Target, a zinc-ribbon domain-containing protein from Oscillibacter (possibly one domain of it): MDERLQEILDTVQKTAVEMGSAAGDLISAAGQRASSMLSVSKLNVRAADLKAQRSVLLQEVGSMVYGTHVGQIADSDTLLEKLREIDRVNQEIDRVNAEITRLRQSARVCPLCGADAKPGDTFCRHCGTRL

Starting design, a 94-residue minibinder: GVLEFAKRIANKYRRKFKNHIVEIGEAIDDKEYQEELERELDSKFDRFFSYIAKKTAPMTEEEKRYFLADQIVDQAFEIYLFMKNAILEADRRQ

Folding the sequences together gives this model.
């Protein structure tokens, strides 16, 4: 990619992370909740980057497979290596998405009283409001 | 109130993303593409504002705080994806 466009992408990434982090100002949270929103924003960007990496690998695999269809000799070792790389990227996407989910659940609070909600609760333990 | 504060945060970053769109248009010397991206960005934020106004109407001010914080995180990610795809398309066009 063009160096100027790559620099713009880097600053776009920073701006998006800053926007997500600024959401913490709404809840007047200090410590863990503000840190969780920053972490979620960074992980969202990481997941998007992994999905882009996967898209490139899938296009390369598709090109290799189509090449075999039109009579090119298959390089099965290279194809298998790319498939293993796709597996590794998929596993990392799953780990990132699971961490995002964990962080968003651990940062949840009762909408009525502000008490911390525990994972799995359907009602606030402090005031009884449905979560 | 809390909805107005959330809108101020979102509009601060709308302006920053508009500046990034200007930089994209300048990098590939394509003003028409730049203007298309600006319209799409504005449309995404306008829909976001309509959505959060609807969803928060029955909420208490405390309920709004947590909902709007989550919504801003989600909007930031949606805009990141939009901008990333726009930059990739700009690279293909030159």
């Amino acid at each position: 990619m063009d160096e100027r466009l790559q620099e713009i992408l880097d600053t776009v990434q920073k701006t998006a992370v800053e926007m997500g982090s600024a959401a913490g100002d709404l809840i007047s949270a200090a410590g863990q909740r503000a840190s969780s929103m920053l972490s979620v924003s960074k992980l969202n960007v990481r997941a998007a980057d992994l999905k882009a990496q996967r898209s490139v690998l899938l296009q390369e695999v598709g090109s290799m497979v189509y090449g075999t269809h039109v009579g090119q000799i298959a390089d099965s070792d290279t194809l298998l290596e790319k498939l293993r790389e796709i597996d590794r990227v998929n596993q990392e996407i799953d780990r990132v998405n699971a961490e995002i989910t964990r962080l968003r659940q651990s940062a949840r609070v009762c909408p009525l009283c502000g008490a911390d909600a525990k994972p799995g609760d359907t009602f606030c333990r402090h005031c009884g409001t449905r979560l | 109130g809390v909805l107005e504060f959330a809108k101020r945060i979102a509009n601060k970053y709308r302006r920053k993303f508009k500046n990034h769109i200007v930089e994209i248009g300048e990098a590939i010397d394509d003003k028409e593409y730049q203007e298309e991206l600006e319209r799409e960005l504005d449309s995404k934020f306008d829909r976001f504002f309509s959505y959060i106004a609807k969803k928060t109407a029955p909420m208490t001010e405390e309920e709004k705080r947590y909902f709007l914080a989550d919504q801003i995180v989600d909007q930031a990610f949606e805009i990141y994806l939009f901008m990333k795809n726009a930059i990739l398309e700009a690279d293909r066009r030159q």

The site is largely helical. One stretch of the target presents Leu5, Ile8, Val12, Ala16, Met19 and Leu26 to binder helices 1 and 3. Helix 3 also reaches a more polar patch around target Asn44, Asp49 and Arg104. All structures and binding outcomes here are computed by a model, and none is measured. Substitutions are always in the binder, and each variant is built on and compared with the best design so far.

Would the p.Phe77Ala variant outcompete the starting design for the target?

Prediction: Yes, plausibly it would. In helix 3, Phe77 rests against target Asn44 and Ala48, whereas alanine keeps only Asn44. However, binder Val73 now meets that asparagine and binder Asp74 hydrogen-bonds to it. Removing the ring may let the helix settle more comfortably. Ala77 is carried forward.

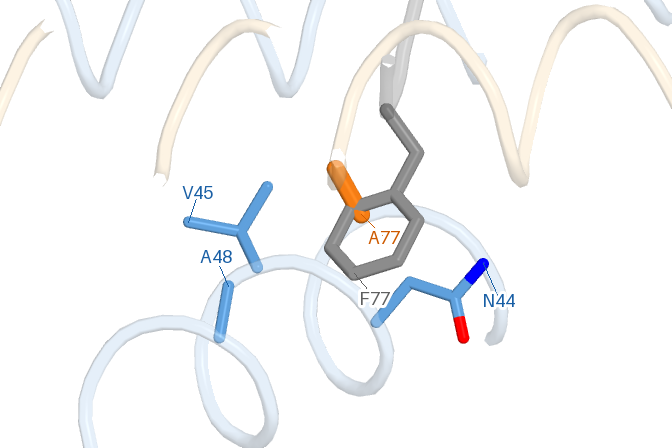
Binder p.Phe77Ala, with the old side chain gray, the new one orange, and target Asn44, Val45 and Ala48 blue. These views use one predicted model apiece and draw its polar contacts as dashes; the discussion ignores those that don't recur across predictions.

Is the variant with p.Ala10Gly, p.Tyr13Lys, p.Glu23Asp and p.Ala76Leu a worse predicted binder than the best design so far?

Prediction: Yes, far worse. The model cannot place it confidently, so its contacts are unknown. Previously, Tyr13 in helix 1 covers target Glu18, Met19 and Ala22, and Ala76 in helix 3 sits against target Ala16 and Met19. Losing the ring, crowding that space with leucine or loosening helix 1 with glycine could each contribute.

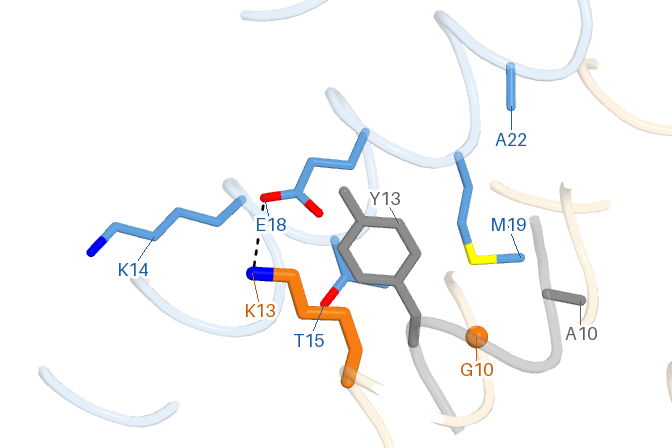
Binder p.Tyr13Lys and p.Ala10Gly, with target Lys14, Thr15, Glu18, Met19 and Ala22.

For the p.Glu23Gln variant, in which direction, if any, does predicted binding move?

Prediction: Neither way. Both side chains lie against target Ile8 from helix 1. A nonpolar neighbor probably feels their shared carbon stem more than the charge at the tip. Glu23 stays.

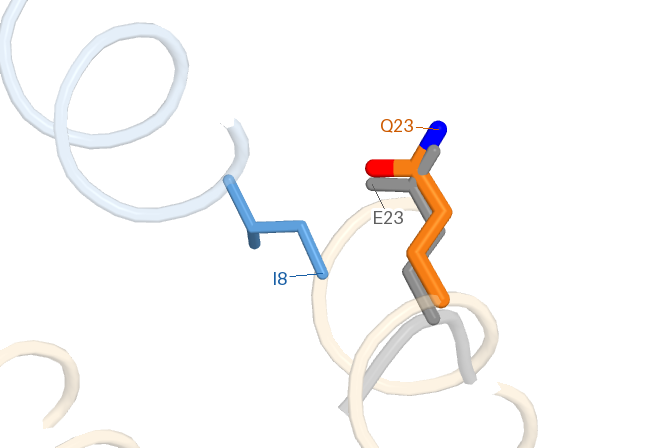
Binder p.Glu23Gln beside target Ile8.

Would a variant with p.Ala6Leu, p.Ala10Val, p.Ile24Val and p.Ala69Met outcompete the best design so far?

Prediction: No, plausibly it would lose. In helix 1, Leu6 and Val24 keep target Leu26 and Ile8 respectively, and Val10 engages target Met19 more fully. In helix 3, Met69 extends beyond target Ala23 and Ile27 to Arg33 and Met37. Yet binder Arg65 loses its hydrogen bond to the target Leu26 backbone. The added bulk may disturb a close fit, though no substitution is isolated.

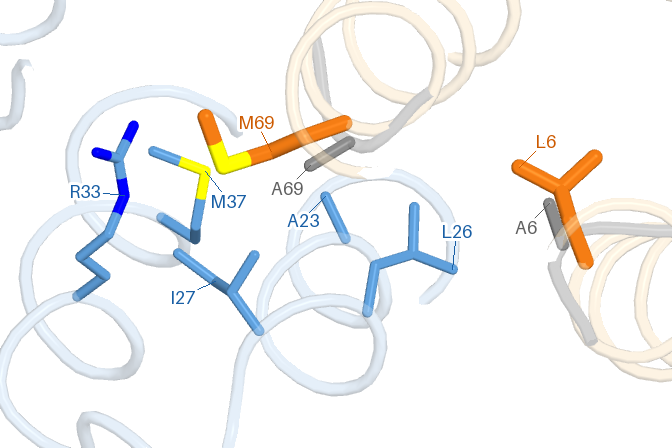
Binder p.Ala69Met and p.Ala6Leu, with target Ala23, Leu26, Ile27, Arg33 and Met37.

Do p.Arg65Val, p.Val73Asp, p.Ala77Phe and p.Tyr80Thr together worsen predicted binding?

Prediction: Yes, greatly. All lie in helix 3. Tyr80 spans target Leu9, Val12, Gln13, Ala16, Val45 and Ala48 and hydrogen-bonds to Asp49, while threonine retains just Ala16. Asp73 puts a charge where valine fits against target Gly20 and Asn44, and only grazes the glycine. Val65 trades the bond to target Leu26 for nonpolar contact, and Phe77 finds no stable partner. Several losses probably add up.

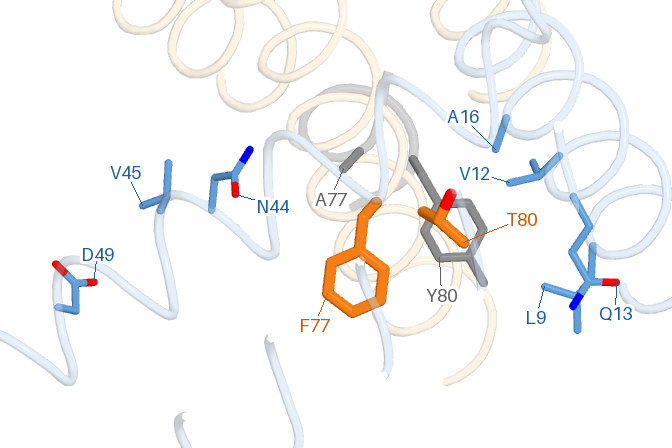
Binder p.Tyr80Thr and p.Ala77Phe, with target Leu9, Val12, Gln13, Ala16, Asn44, Val45 and Asp49.

With p.Ala69Ile, p.Ile72Leu, p.Val73Tyr and p.Tyr80Arg, which way, if any, does modelled binding shift?

Prediction: Downward, as binding deteriorates. Arg80 forms a salt bridge with target Asp49 but gives up the ring's contacts with Leu9, Val12, Val45 and Ala48. Ile69 and Leu72 reach target Leu26, but Leu72 leaves Met19 and Tyr73 leaves Asn44. Binder Asp74 also loses its links to target Asn44 and Arg104. The new charge pair seems insufficient compensation for these combined losses.

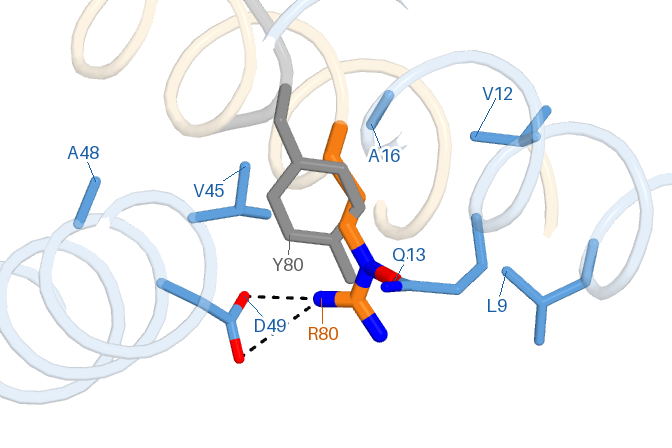
Binder p.Tyr80Arg, with target Leu9, Val12, Gln13, Ala16, Val45, Ala48 and Asp49.

Would a variant carrying p.Phe5Glu, p.Gln75Phe, p.Ala76Ser and p.Asp91Glu beat the best design so far?

Prediction: Plausibly not, as they look evenly matched. Glu5 keeps target Leu26 but leaves Asp25. Phe75 and the still small Ser76 both remain against target Met19. Near the end of helix 3, Glu91 preserves the hydrogen bond to the target Asp2 backbone and adds one to Met1. These positions may be tolerant, or their effects may cancel. None of the substitutions is kept.

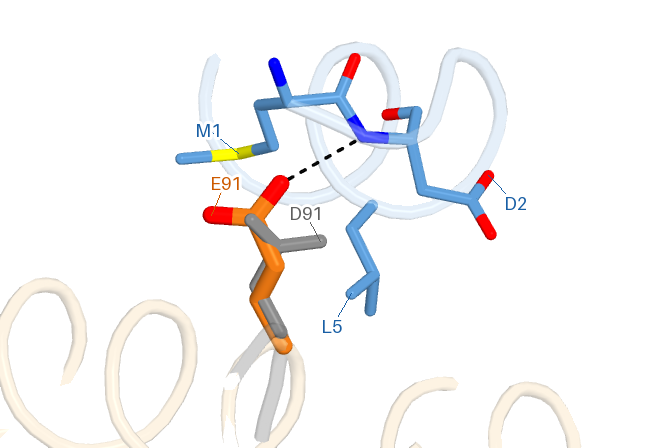
Binder p.Asp91Glu, with target Met1, Asp2 and Leu5.

Is the variant with p.Phe5Ile, p.Ala6Phe, p.Asp70Glu and p.Tyr80Asn expected to bind less well?

Prediction: Yes, it is worse. Asn80 touches only target Ala16 and lacks tyrosine's bond to Asp49. The longer Glu70 loses aspartate's salt bridge with target Arg104. In helix 1, Ile5 stays on target Leu26, but Phe6 hardly reaches it despite its size. Shortening residue 80 is a likely contributor among several.

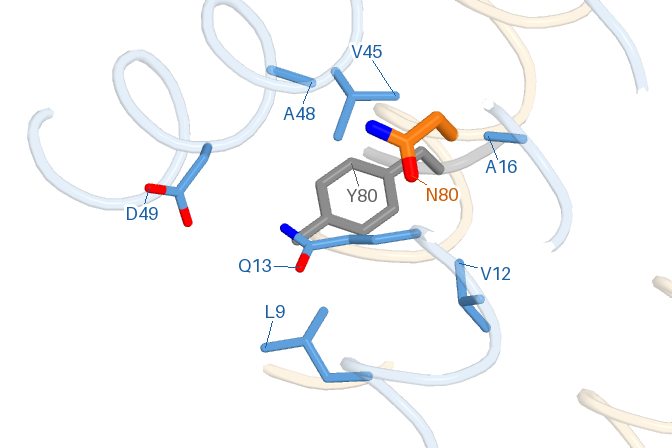
Binder p.Tyr80Asn, with target Leu9, Val12, Gln13, Ala16, Val45, Ala48 and Asp49.

For the p.Tyr13His variant, does computed binding rise, fall or hold?

Prediction: It holds. The smaller ring still lies over target Glu18 and Met19, and binder Ile9 picks up the Ala22 contact that histidine drops. A flat side chain may be enough here. Tyr13 stays.

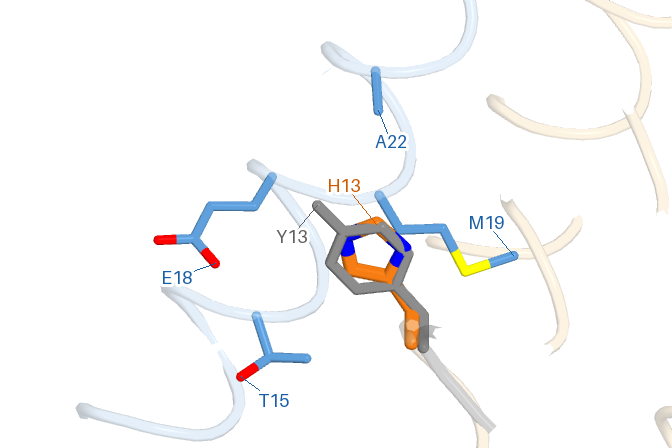
Binder p.Tyr13His, with target Thr15, Glu18, Met19 and Ala22.

Would the p.Tyr80Gln variant outcompete the best design so far?

Prediction: No, it would likely lose. Glutamine retains target Ala16 and Val45 but neither tyrosine's wider coverage nor its hydrogen bond to Asp49. Binder Val73 and Asp74 also let go of target Asn44. This single substitution shows that Tyr80 matters in the model, probably by pairing a broad ring with a well-placed hydroxyl.

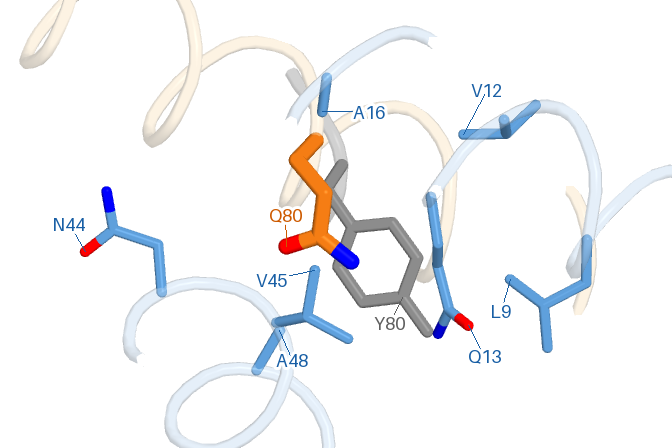
Binder p.Tyr80Gln, with target Leu9, Val12, Gln13, Ala16, Asn44, Val45 and Ala48.

Is the variant with p.His20Leu, p.Glu23Gln, p.Tyr66Thr and p.Asp74Glu a worse predicted binder?

Prediction: No, it is better. In helix 1, Leu20 gives up histidine's hydrogen bond to target Thr15 but keeps Thr11 and Val12, whose methyl groups may suit leucine. Gln23 stays on target Ile8. In helix 3, Thr66 loses tyrosine's bond to target Gln32 and only brushes Ile27, while Glu74 loses aspartate's bonds to target Asn44 and Arg104. These mostly reduced contacts do not explain the gain, and no substitution can claim it alone. All four are carried forward.

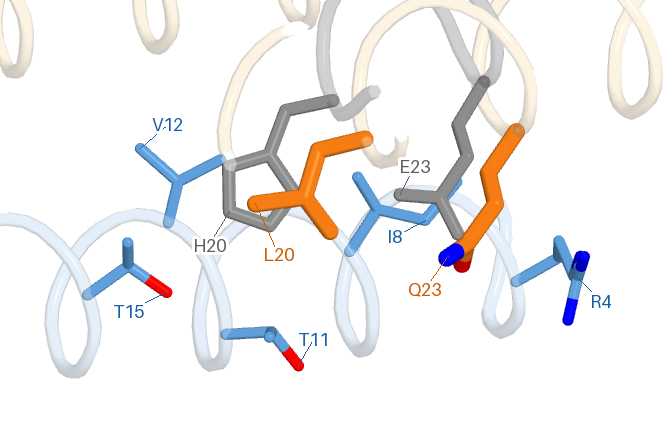
Binder p.His20Leu and p.Glu23Gln, with target Arg4, Ile8, Thr11, Val12 and Thr15.

In which direction, if any, does p.Leu81Ile move predicted binding?

Prediction: There is no directional change. Both isomers offer a nonpolar surface from helix 3 to target Ala48, and their branching seems unimportant. Leu81 stays.

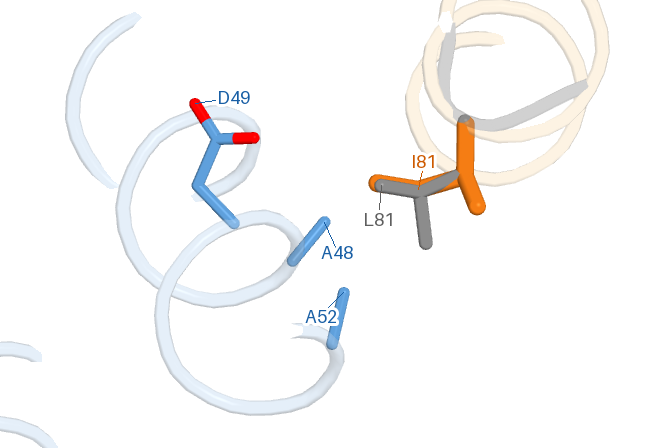
Binder p.Leu81Ile, with target Ala48, Asp49 and Ala52.

Would the p.Lys16Arg variant win the target from the best design so far?

Prediction: Plausibly not, since they look about equal. Either long, positive side chain in helix 1 lies along target Thr15 and forms a salt bridge with Glu18, so arginine appears to do the same job. Lys16 stays.

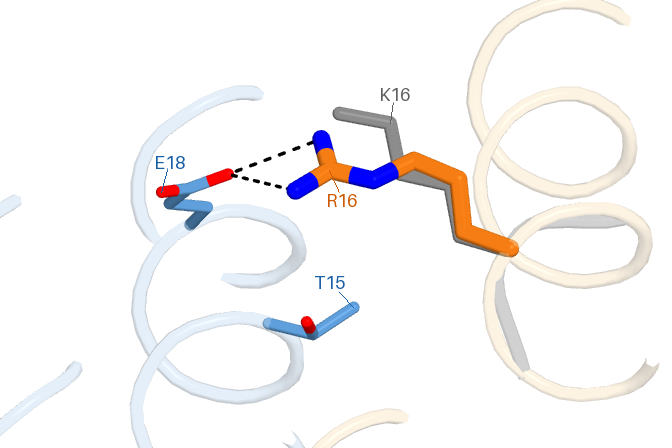
Binder p.Lys16Arg, with target Thr15 and Glu18.

Do p.Tyr13Phe, p.Gln23Glu, p.Ala77Phe and p.Tyr80Phe make a worse predicted binder?

Prediction: Yes, a much worse one. Phe13 and Glu23 keep their predecessors' contacts. Phe80 retains target Gln13 and Ala16 and gains Val12, but it loses Val45 and has no hydroxyl for Asp49. Phe77 has no lasting partner, binder Val73 leaves target Asn44, and binder Asp70 loses target Arg104. The two helix 3 substitutions are the likeliest causes, though their shares are unknown.

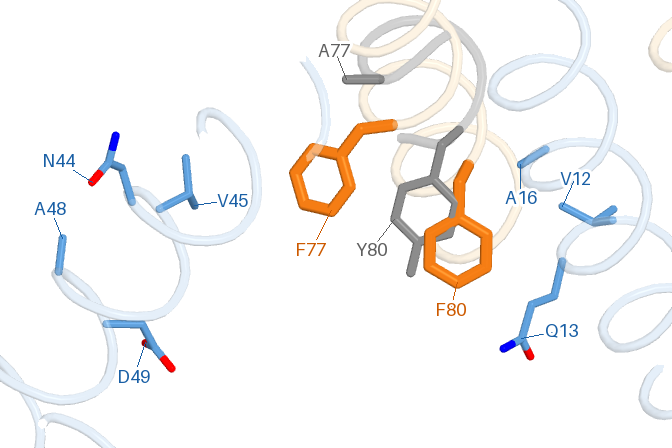
Binder p.Tyr80Phe and p.Ala77Phe, with target Val12, Gln13, Ala16, Asn44, Val45, Ala48 and Asp49.

For a variant with p.Thr66Tyr, p.Glu74Asp, p.Gln75Ile and p.Ala77Tyr, which way, if any, does modelled binding go?

Prediction: Downward, as binding weakens. Tyr66 reaches target Ile27, Arg33, Val109 and Pro111, and Asp74 regains the salt bridge with target Arg104. Tyr77 meets target Asn44 and Ala48 and hydrogen-bonds to Lys51. However, Ile75 slips from target Met19 and binder Val73 loses target Asn44. A ring at position 77 may hinder the helix's fit even when it makes contacts of its own, though it is not isolated here.

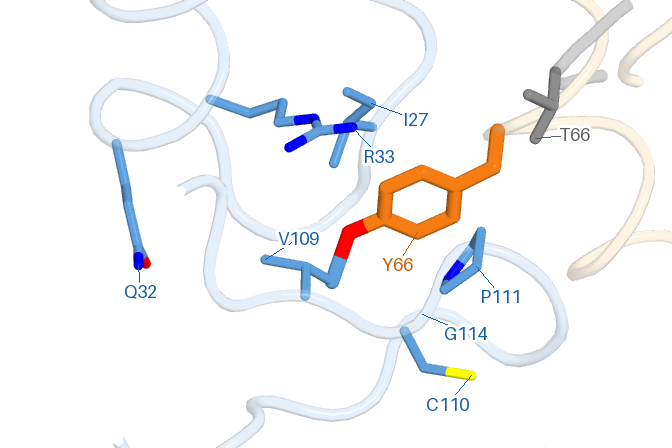
Binder p.Thr66Tyr, with target Ile27, Gln32, Arg33, Val109, Cys110, Pro111 and Gly114.

Would the p.Gln23Glu variant outcompete the best design so far?

Prediction: Plausibly not, as the two are level. Glutamate lies against target Ile8 just as glutamine does, again suggesting that this charge matters little. Gln23 stays.

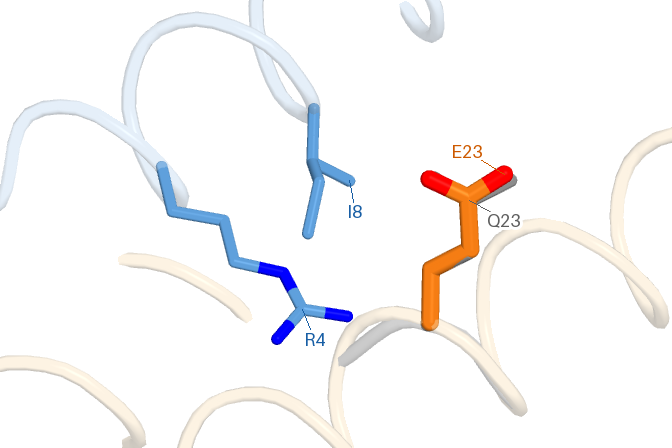
Binder p.Gln23Glu, with target Arg4 and Ile8.

The best design overall carries p.His20Leu, p.Glu23Gln, p.Tyr66Thr, p.Asp74Glu and p.Phe77Ala. It is predicted to bind far better than the start, with a confidently modelled interface.

Final design: GVLEFAKRIANKYRRKFKNLIVQIGEAIDDKEYQEELERELDSKFDRFFSYIAKKTAPMTEEEKRTFLADQIVEQAAEIYLFMKNAILEADRRQ

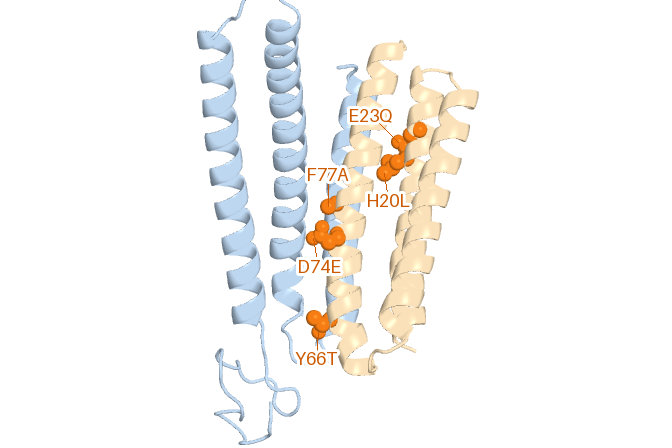
The final complex, with the target pale blue, the binder pale orange and side chains that differ from the start as orange spheres.

Against this target, the predictions most clearly favor tyrosine at binder position 80, with its ring against target Gln13, Ala16 and Val45 and its hydroxyl bonded to Asp49. Every variant replacing it fares worse, although only glutamine is tried alone. They also favor a small residue at position 77, apparently leaving binder Val73 room to meet target Asn44.

The favored design covers the target's nonpolar stretch with matching side chains: binder Ile87 against Leu5, Ile8 and Leu9, binder Leu20 and Met83 against Val12, and binder Ile72 and Ala76 against Met19. Polar links join binder Lys16 to target Glu18, Asp70 to Arg104, Lys84 to Asp49, and Arg65 to the Leu26 backbone. Most of these are not tested individually, and Leu20, Thr66 and Glu74 are supported only as part of a group.

The predictions allow tyrosine or histidine at binder position 13, lysine or arginine at 16, glutamate or glutamine at 23, and leucine or isoleucine at 81. They argue against losing Tyr80, placing an aromatic ring at 77, or adding bulk merely to make more contacts.